Minibinder mutations against a nematode CTLH domain-containing protein

The target was a CTLH domain-containing protein from Nematoda.

Target sequence: MFRFQLSLERETGVINGKYSDDLLFLRQLILDGQWDNALDFVEPLKSVQDFDFRQFRYLITKYKFFELLCVKLEPGPLHDNDFAVEELVECLKDLEHICPSPEDYRQLCALLTLPKLSDHVDFKNWNPSSARVECFHKRAIIGAI

Starting binder: MDRNEIISYIRQFDDGLLTFDEARAKAIRAIDAYVDAGLVSEDTGDSLIISADVNLERLRAAQ

Computed backbone of the complex, before any changes:
Amino acid sequence: MFRFQLSLERETGVINGKYSDDLLFLRQLILDGQWDNALDFVEPLKSVQDFDFRQFRYLITKYKFFELLCVKLEPGPLHDNDFAVEELVECLKDLEHICPSPEDYRQLCALLTLPKLSDHVDFKNWNPSSARVECFHKRAIIGAI
Amino acid sequence: MDRNEIISYIRQFDDGLLTFDEARAKAIRAIDAYVDAGLVSEDTGDSLIISADVNLERLRAAQ
Repeated sequence: MFRFQLSLERETGVINGKYSDDLLFLRQLILDGQWDNALDFVEPLKSVQDFDFRQFRYLITKYKFFELLCVKLEPGPLHDNDFAVEELVECLKDLEHICPSPEDYRQLCALLTLPKLSDHVDFKNWNPSSARVECFHKRAIIGAI
Repeated sequence: MDRNEIISYIRQFDDGLLTFDEARAKAIRAIDAYVDAGLVSEDTGDSLIISADVNLERLRAAQ
């Protein structure tokens, strides 16, 4: 049972404001980059009315894909070419089945052939902290709970 | 994934080390190897080839 329903917050309207305990836990998983754990956490909710689990999977997997592309596969201290390549291929296999359209999937594939990610307006100043925050604020993520 | 390999060939075209046709053929060969190994679907391979072509054409047009 969620403490939000029984908390002092019902009467006063404040303490962490607008988020339930489950949403706060999901937020922490996403802000820590624990993409697979975020998927596992919401798995029991896939039967809940008005929850678009496919859209949730798409967003989480897409942001995992972006982080692999921008952090693990770019030159730098976190570079891990062999392992990240295998994870990237698995993300592509998942995304092929859950993308909203074939065009959305083709646009993700196009990023793999882009010689300089810095030439792309969305990735020029990309960083993991802001991307994780952006992901969490998507309607499909907040609406999960 | 061969992203580093694929973009290596596209970069080599941009640097004047490969012709357009050489870079395209090498990129396609790398993508086809992933499809043949069953690592990605044929449709994914086709999408990667189209995107590699778009990036090579963009670089050629900028010259």

All structures and outcomes here came from computed predictions of the interface, and no affinity was measured.

1. A to D at position 52 made the binder far less likely to bind, by the model. A52, in the binder's third helix, had packed against target T113, and with aspartate there the complex could not be placed with confidence. A methyl group fits a close contact easily, whereas a carboxylate probably had to give up water without finding a charged partner.

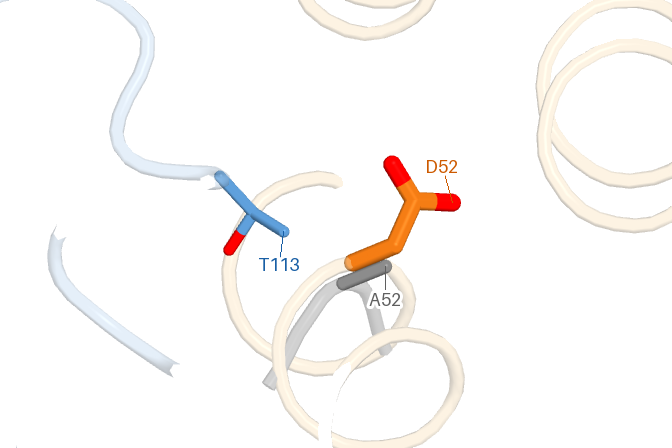
A to D at binder position 52 beside target T113, with the old side chain in gray, the new one in orange and target residues in blue. Each close-up shows one of several predicted models, with close polar atoms joined by dashes; the description keeps to bonds found in a majority of the models.

2. With N to D at position 55, predicted binding became much less likely. N55, also in the third helix, had hydrogen-bonded to the backbone and side chain of target T113 and packed against L114 and P115. The candidate had no reliable pose. Aspartate has nearly the shape of asparagine, but its side chain cannot donate a hydrogen bond, which may have left a target carbonyl facing a negative charge.

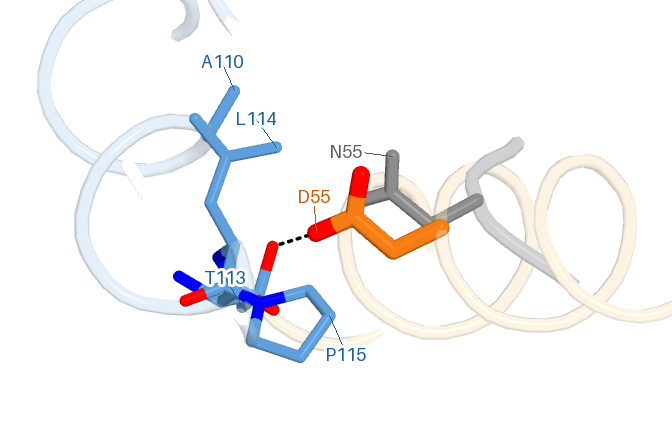
N to D at binder position 55, with target A110, T113, L114 and P115.

3. The model rated I to T at position 10 less likely to bind than the incumbent, still the starting design. From the binder's first helix, I10 had rested on target T113 and P115, while threonine only grazed them. The shorter, more polar side chain presumably covered less of this patch.

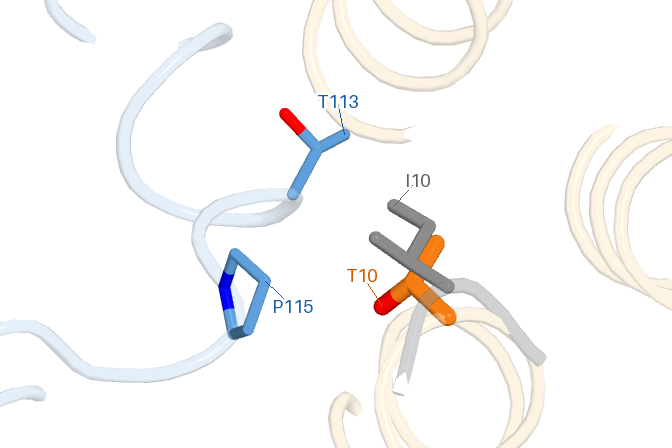
I to T at binder position 10, near target T113 and P115.

4. R to V at position 11 lowered the predicted likelihood of binding. R11, in the first helix, had lain against target P115 and hydrogen-bonded to its backbone. Valine lost that bond and hardly reached the proline. The position seemed to benefit from both arginine's length and its hydrogen-bonding tip.

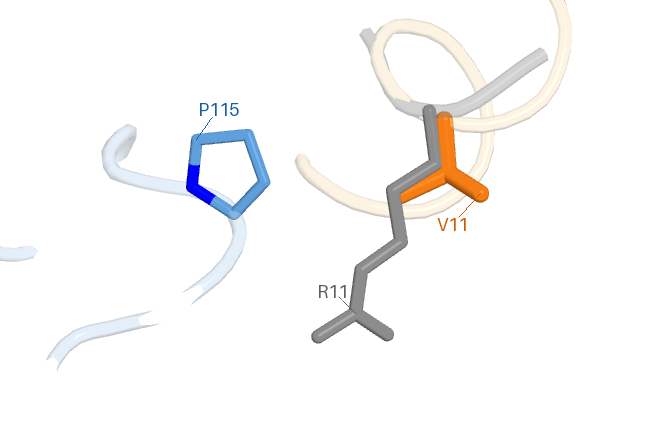
R to V at binder position 11, next to target P115.

5. N to V at position 55 left the candidate far less likely to bind in the model. No dependable pose replaced the one in which N55 bonded to target T113 and packed on L114 and P115. Valine is uncharged, so charge alone could not explain both results at this position. Like aspartate, it lacks a side-chain donor, which suggested that the amide itself mattered.

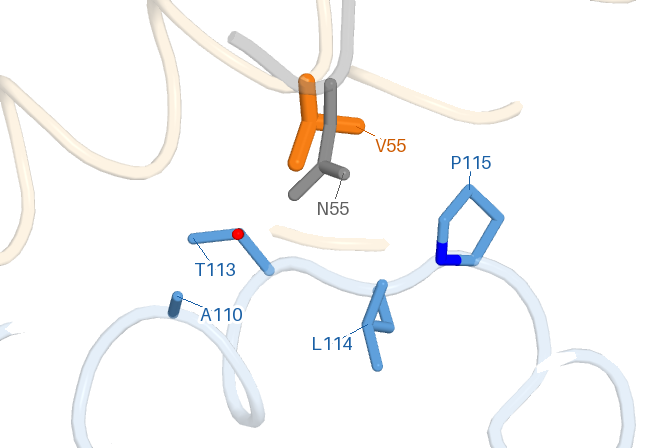
N to V at binder position 55, shown with target A110, T113, L114 and P115.

6. The candidate with R to Q at position 3 was predicted to be less likely to bind. R3, early in the first helix, had packed against target L112 and L117 and hydrogen-bonded to the backbone of L114. With glutamine, the binder's placement was uncertain. Glutamine can donate hydrogen bonds, but it is shorter and neutral, and may have been unable to span the same contacts.

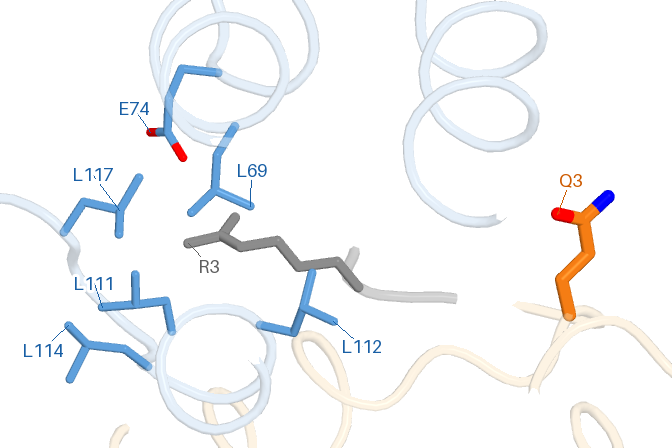
R to Q at binder position 3, overlaid on the incumbent's pose, with target L112, L114 and L117 among the residues drawn.

7. For L to Q at position 48, the modelled chance of binding fell sharply. L48, in the third helix, had packed on target C109 and L112, and the candidate yielded no trustworthy pose. Putting a polar amide against these nonpolar side chains probably sacrificed hydrophobic packing with nothing in return.

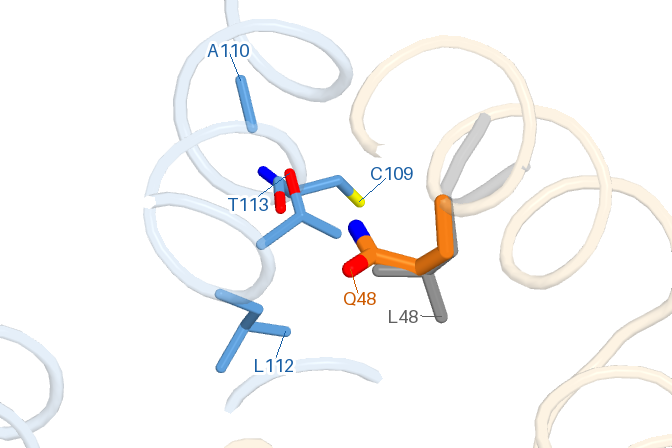
L to Q at binder position 48, overlaid on the incumbent's pose, with target C109, A110, L112 and T113.

8. A to H at position 52 was much less likely to bind, by the model. Alanine's contact with target T113 again gave way to an uncertain pose. Histidine and aspartate differ in charge, but both are larger and more polar than alanine, so the simplest inference was a tight spot suited to a small nonpolar group.

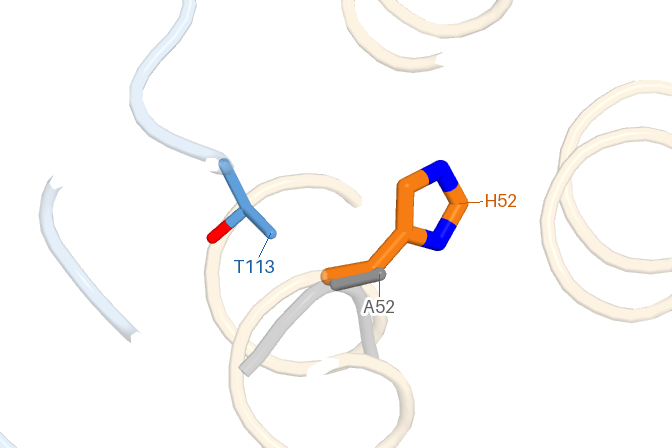
A to H at binder position 52, beside target T113.

9. After M to W at position 1, the model considered binding less likely. M1, at the binder's N-terminus, had only brushed target V85 and V89, and the tryptophan candidate had no well-defined pose. So light a contact explained little, though the bulky ring may have been hard to accommodate.

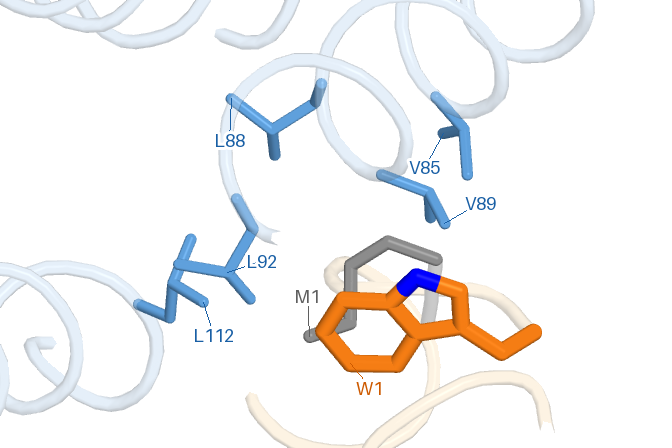
M to W at binder position 1, with target V85, L88, V89, L92 and L112.

10. R to L at position 3 came out less likely to bind in the prediction, and no convincing pose emerged. Leucine might in principle pack against target L112 and L117, but its side chain cannot make arginine's hydrogen bond to the L114 backbone. Taken with the glutamine result, this suggested that the position needed reach and a polar tip together.

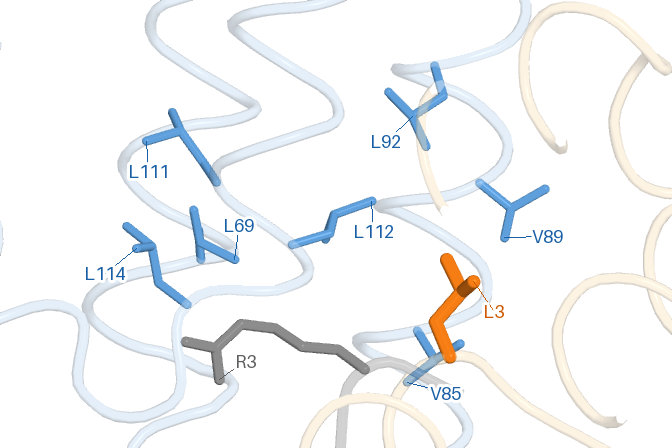
R to L at binder position 3, with target residues including L69, L111, L112 and L114.

11. S to Y at position 51 brought a large drop in the predicted likelihood of binding. S51, in the third helix, had sat against target A110 and T113, with a backbone hydrogen bond to T113. The model could not settle on a placement for the candidate. Where the two helices came this close, an aromatic ring probably had no room.

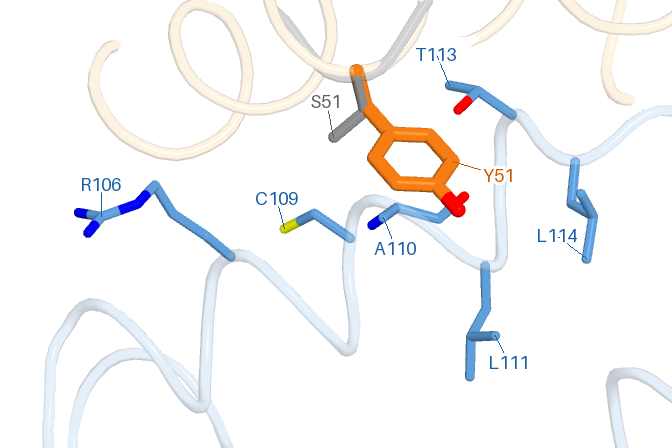
S to Y at binder position 51, overlaid on the incumbent's pose, with target residues including C109, A110 and T113.

12. The model judged Y to V at position 34 less likely to bind. Y34 had reached from the binder's second helix to pack on target V89, and with valine the pose was unresolved. The shorter side chain may have fallen short of V89 or supported the binder's own fold less well.

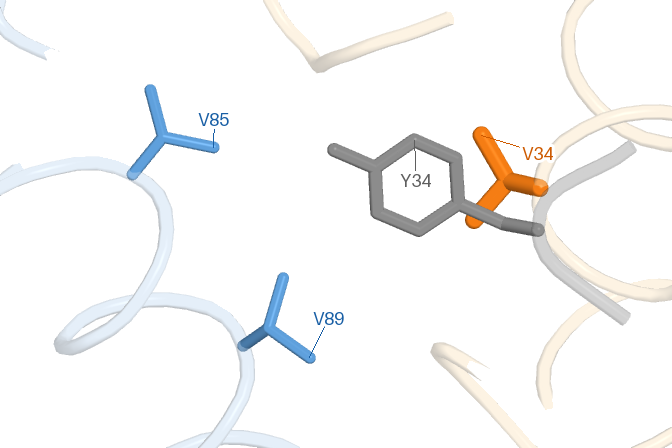
Y to V at binder position 34, near target V85 and V89.

13. L to N at position 59 made binding far less likely, according to the model, and left no reliable pose. L59, late in the third helix, had made only glancing contact with target P115, too little to explain so large an effect. Asparagine favors helices less than leucine does, so the cost may have arisen within the binder.

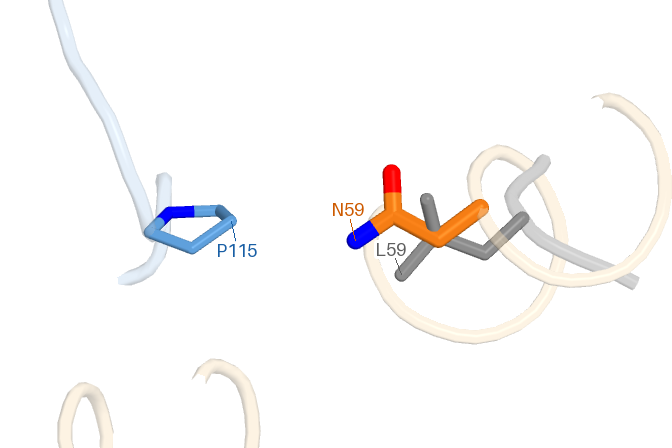
L to N at binder position 59, near target P115.

14. With L to Y at position 48, the candidate was far more likely to bind, by the model, and became the incumbent. Leucine had packed on target C109 and L112, whereas tyrosine packed on V85, L112 and T113, and the pose shifted. Binder R3 gained a hydrogen bond to the L112 backbone, and binder D43 packed against target K93 and formed a salt bridge with it. In exchange, binder I10 left T113 and P115, and binder R11 lost its bond to the P115 backbone. The ring probably supplied the broad hydrophobic surface that glutamine had lacked, although the gain could not be divided between this packing and the new pose.

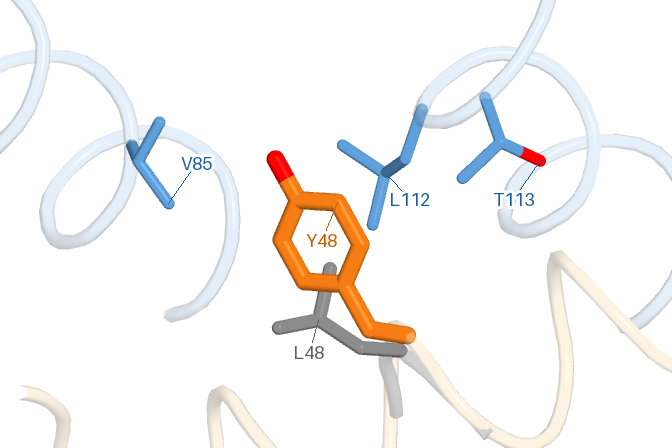
L to Y at binder position 48, with the two binders overlaid and target V85, L112 and T113 drawn.

15. I to K at position 7, made on the Y48 incumbent, was predicted to be much less likely to bind. I7, in the first helix, had packed on target T113 and P115, and with lysine the model found no credible pose. A flexible, charged side chain was probably a poor substitute for a branched hydrocarbon against the proline ring and the threonine methyl.

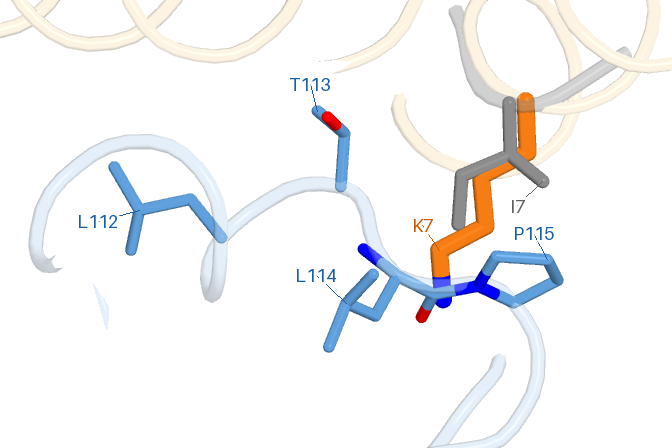
I to K at binder position 7, overlaid on the incumbent's pose, with target L112, T113, L114 and P115.

16. M to S at position 1 raised the modelled likelihood of binding, and the candidate became the incumbent, carrying both S1 and Y48. Methionine and serine each made only faint contact with target D82, so the differences lay elsewhere. Binder I6 now packed on T113, and binder R11 recovered its hydrogen bond to the P115 backbone. Meanwhile binder R3 lost its bond to the L114 backbone, and binder D2 came close to the like-charged D82. A small first residue may have let the first helix settle better, which would also fit the tryptophan result, but the contacts at position 1 did not explain the gain.

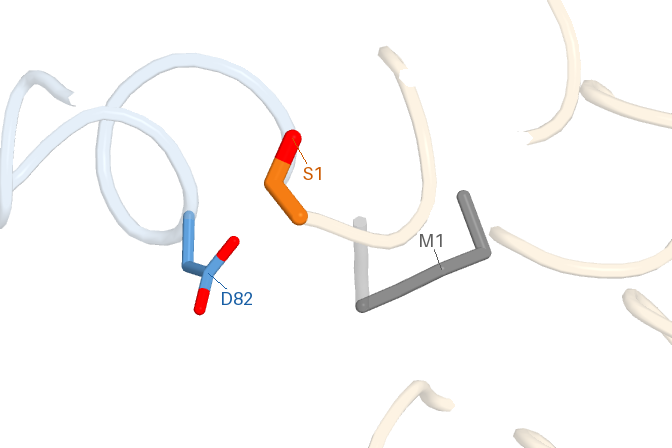
M to S at binder position 1, with the two binders overlaid and target D82 drawn.

17. I to K at position 7, repeated on the incumbent with S1 and Y48, again left binding far less likely in the model. I7 had still been packing on target T113 and P115, and lysine once more gave no dependable pose. The same result in both backgrounds supported a need for nonpolar packing here.

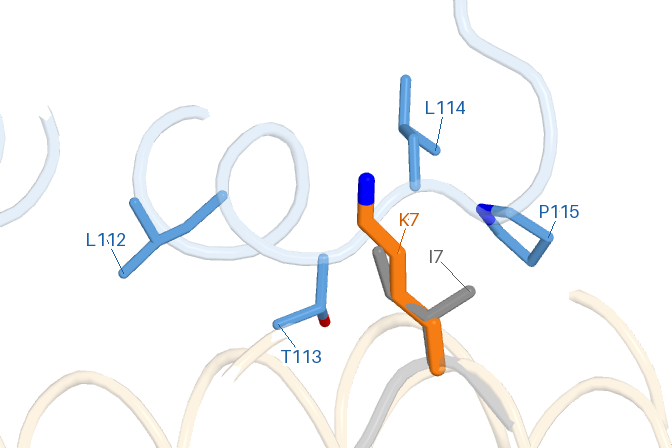
I to K at binder position 7, overlaid on the pose of the S1 incumbent, with target L112, T113, L114 and P115.

18. The model found N to W at position 4 much less likely to bind. N4, in the first helix, had just skimmed G76 in a target loop, and the candidate's placement was uncertain. Losing that contact hardly accounted for the drop, but tryptophan may have crowded the loop.

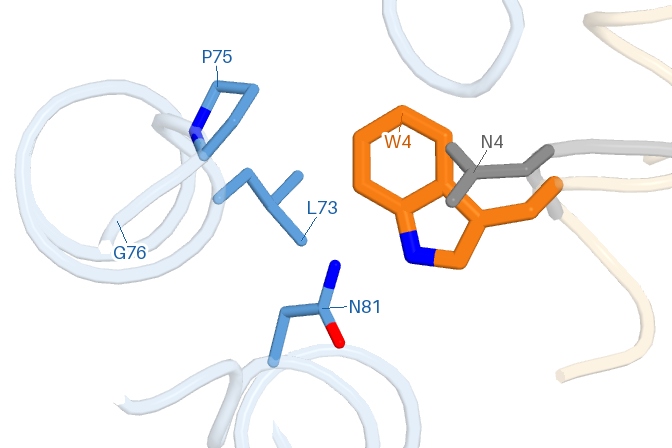
N to W at binder position 4, with target L73, P75, G76 and N81.

19. S to A at position 51 steeply reduced the predicted likelihood of binding. In the incumbent, S51 had hydrogen-bonded to the backbone of target C109, A110 and T113, and had also bonded to and packed on the T113 side chain. Alanine gave no reliable pose. It removes only the hydroxyl, so smallness was apparently not enough. With the earlier tyrosine result, this pointed to a side chain that is both compact and able to hydrogen-bond.

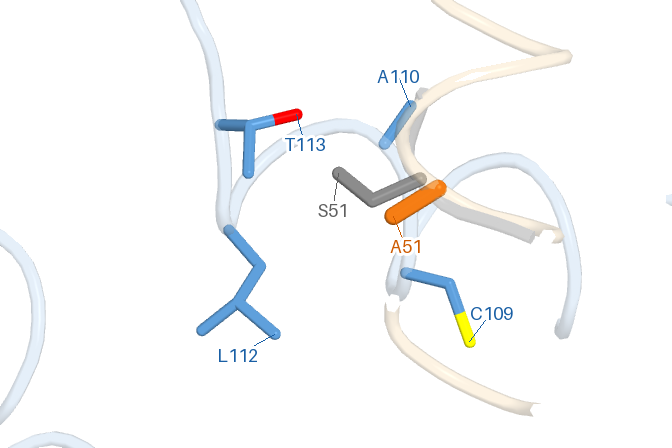
S to A at binder position 51, overlaid on the incumbent's pose, with target C109, A110, L112 and T113.

The best design overall was candidate 16, which carried L to Y at position 48 and M to S at position 1. Its predicted interface was confident, and by the model it was far more likely to bind than the starting design.

Final binder: SDRNEIISYIRQFDDGLLTFDEARAKAIRAIDAYVDAGLVSEDTGDSYIISADVNLERLRAAQ

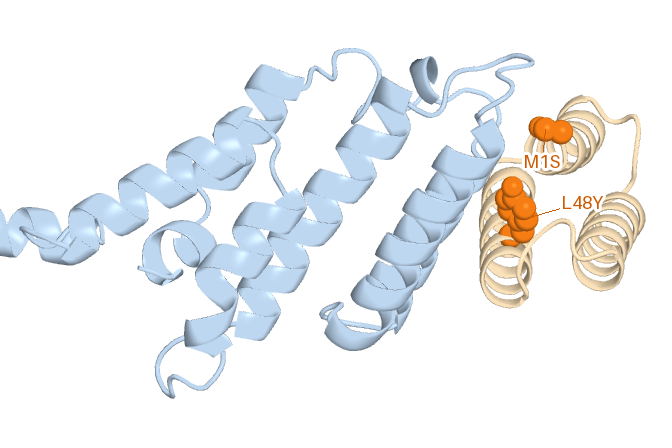
The final complex, with the target in pale blue, the binder in pale orange and the side chains that differ from the start as orange spheres.

The predictions favored a binder that gripped the target from C109 to P115, around T113, where a helix runs into a loop. On the binder's third helix, they favored a small hydroxyl side chain at 51 and an amide at 55, both bonding to T113 and the nearby backbone. Alanine was preferred at 52, and a large aromatic at 48, against target V85, L112 and T113. On the first helix, they favored isoleucine at 7 against T113 and P115, and arginines at 3 and 11, long enough to pack on the target and bond to its backbone. Serine was preferred to methionine at position 1.

In the final model, binder D43 and E57 also formed salt bridges with target K93 and R106, and binder R58 hydrogen-bonded to Q107. Binder I6, T44, I50 and V54 added packing. None of these positions was mutated, so their individual worth was unknown.

The predictions argued against bulky rings at binder positions 1, 4, 51 and 52, charge at 7, 52 and 55, glutamine at 48, and removing the hydrogen-bonding groups at 51 and 55. In the starting design they also disfavored smaller replacements for I10, Y34 and L59, although none of these residues was among the final model's main contacts.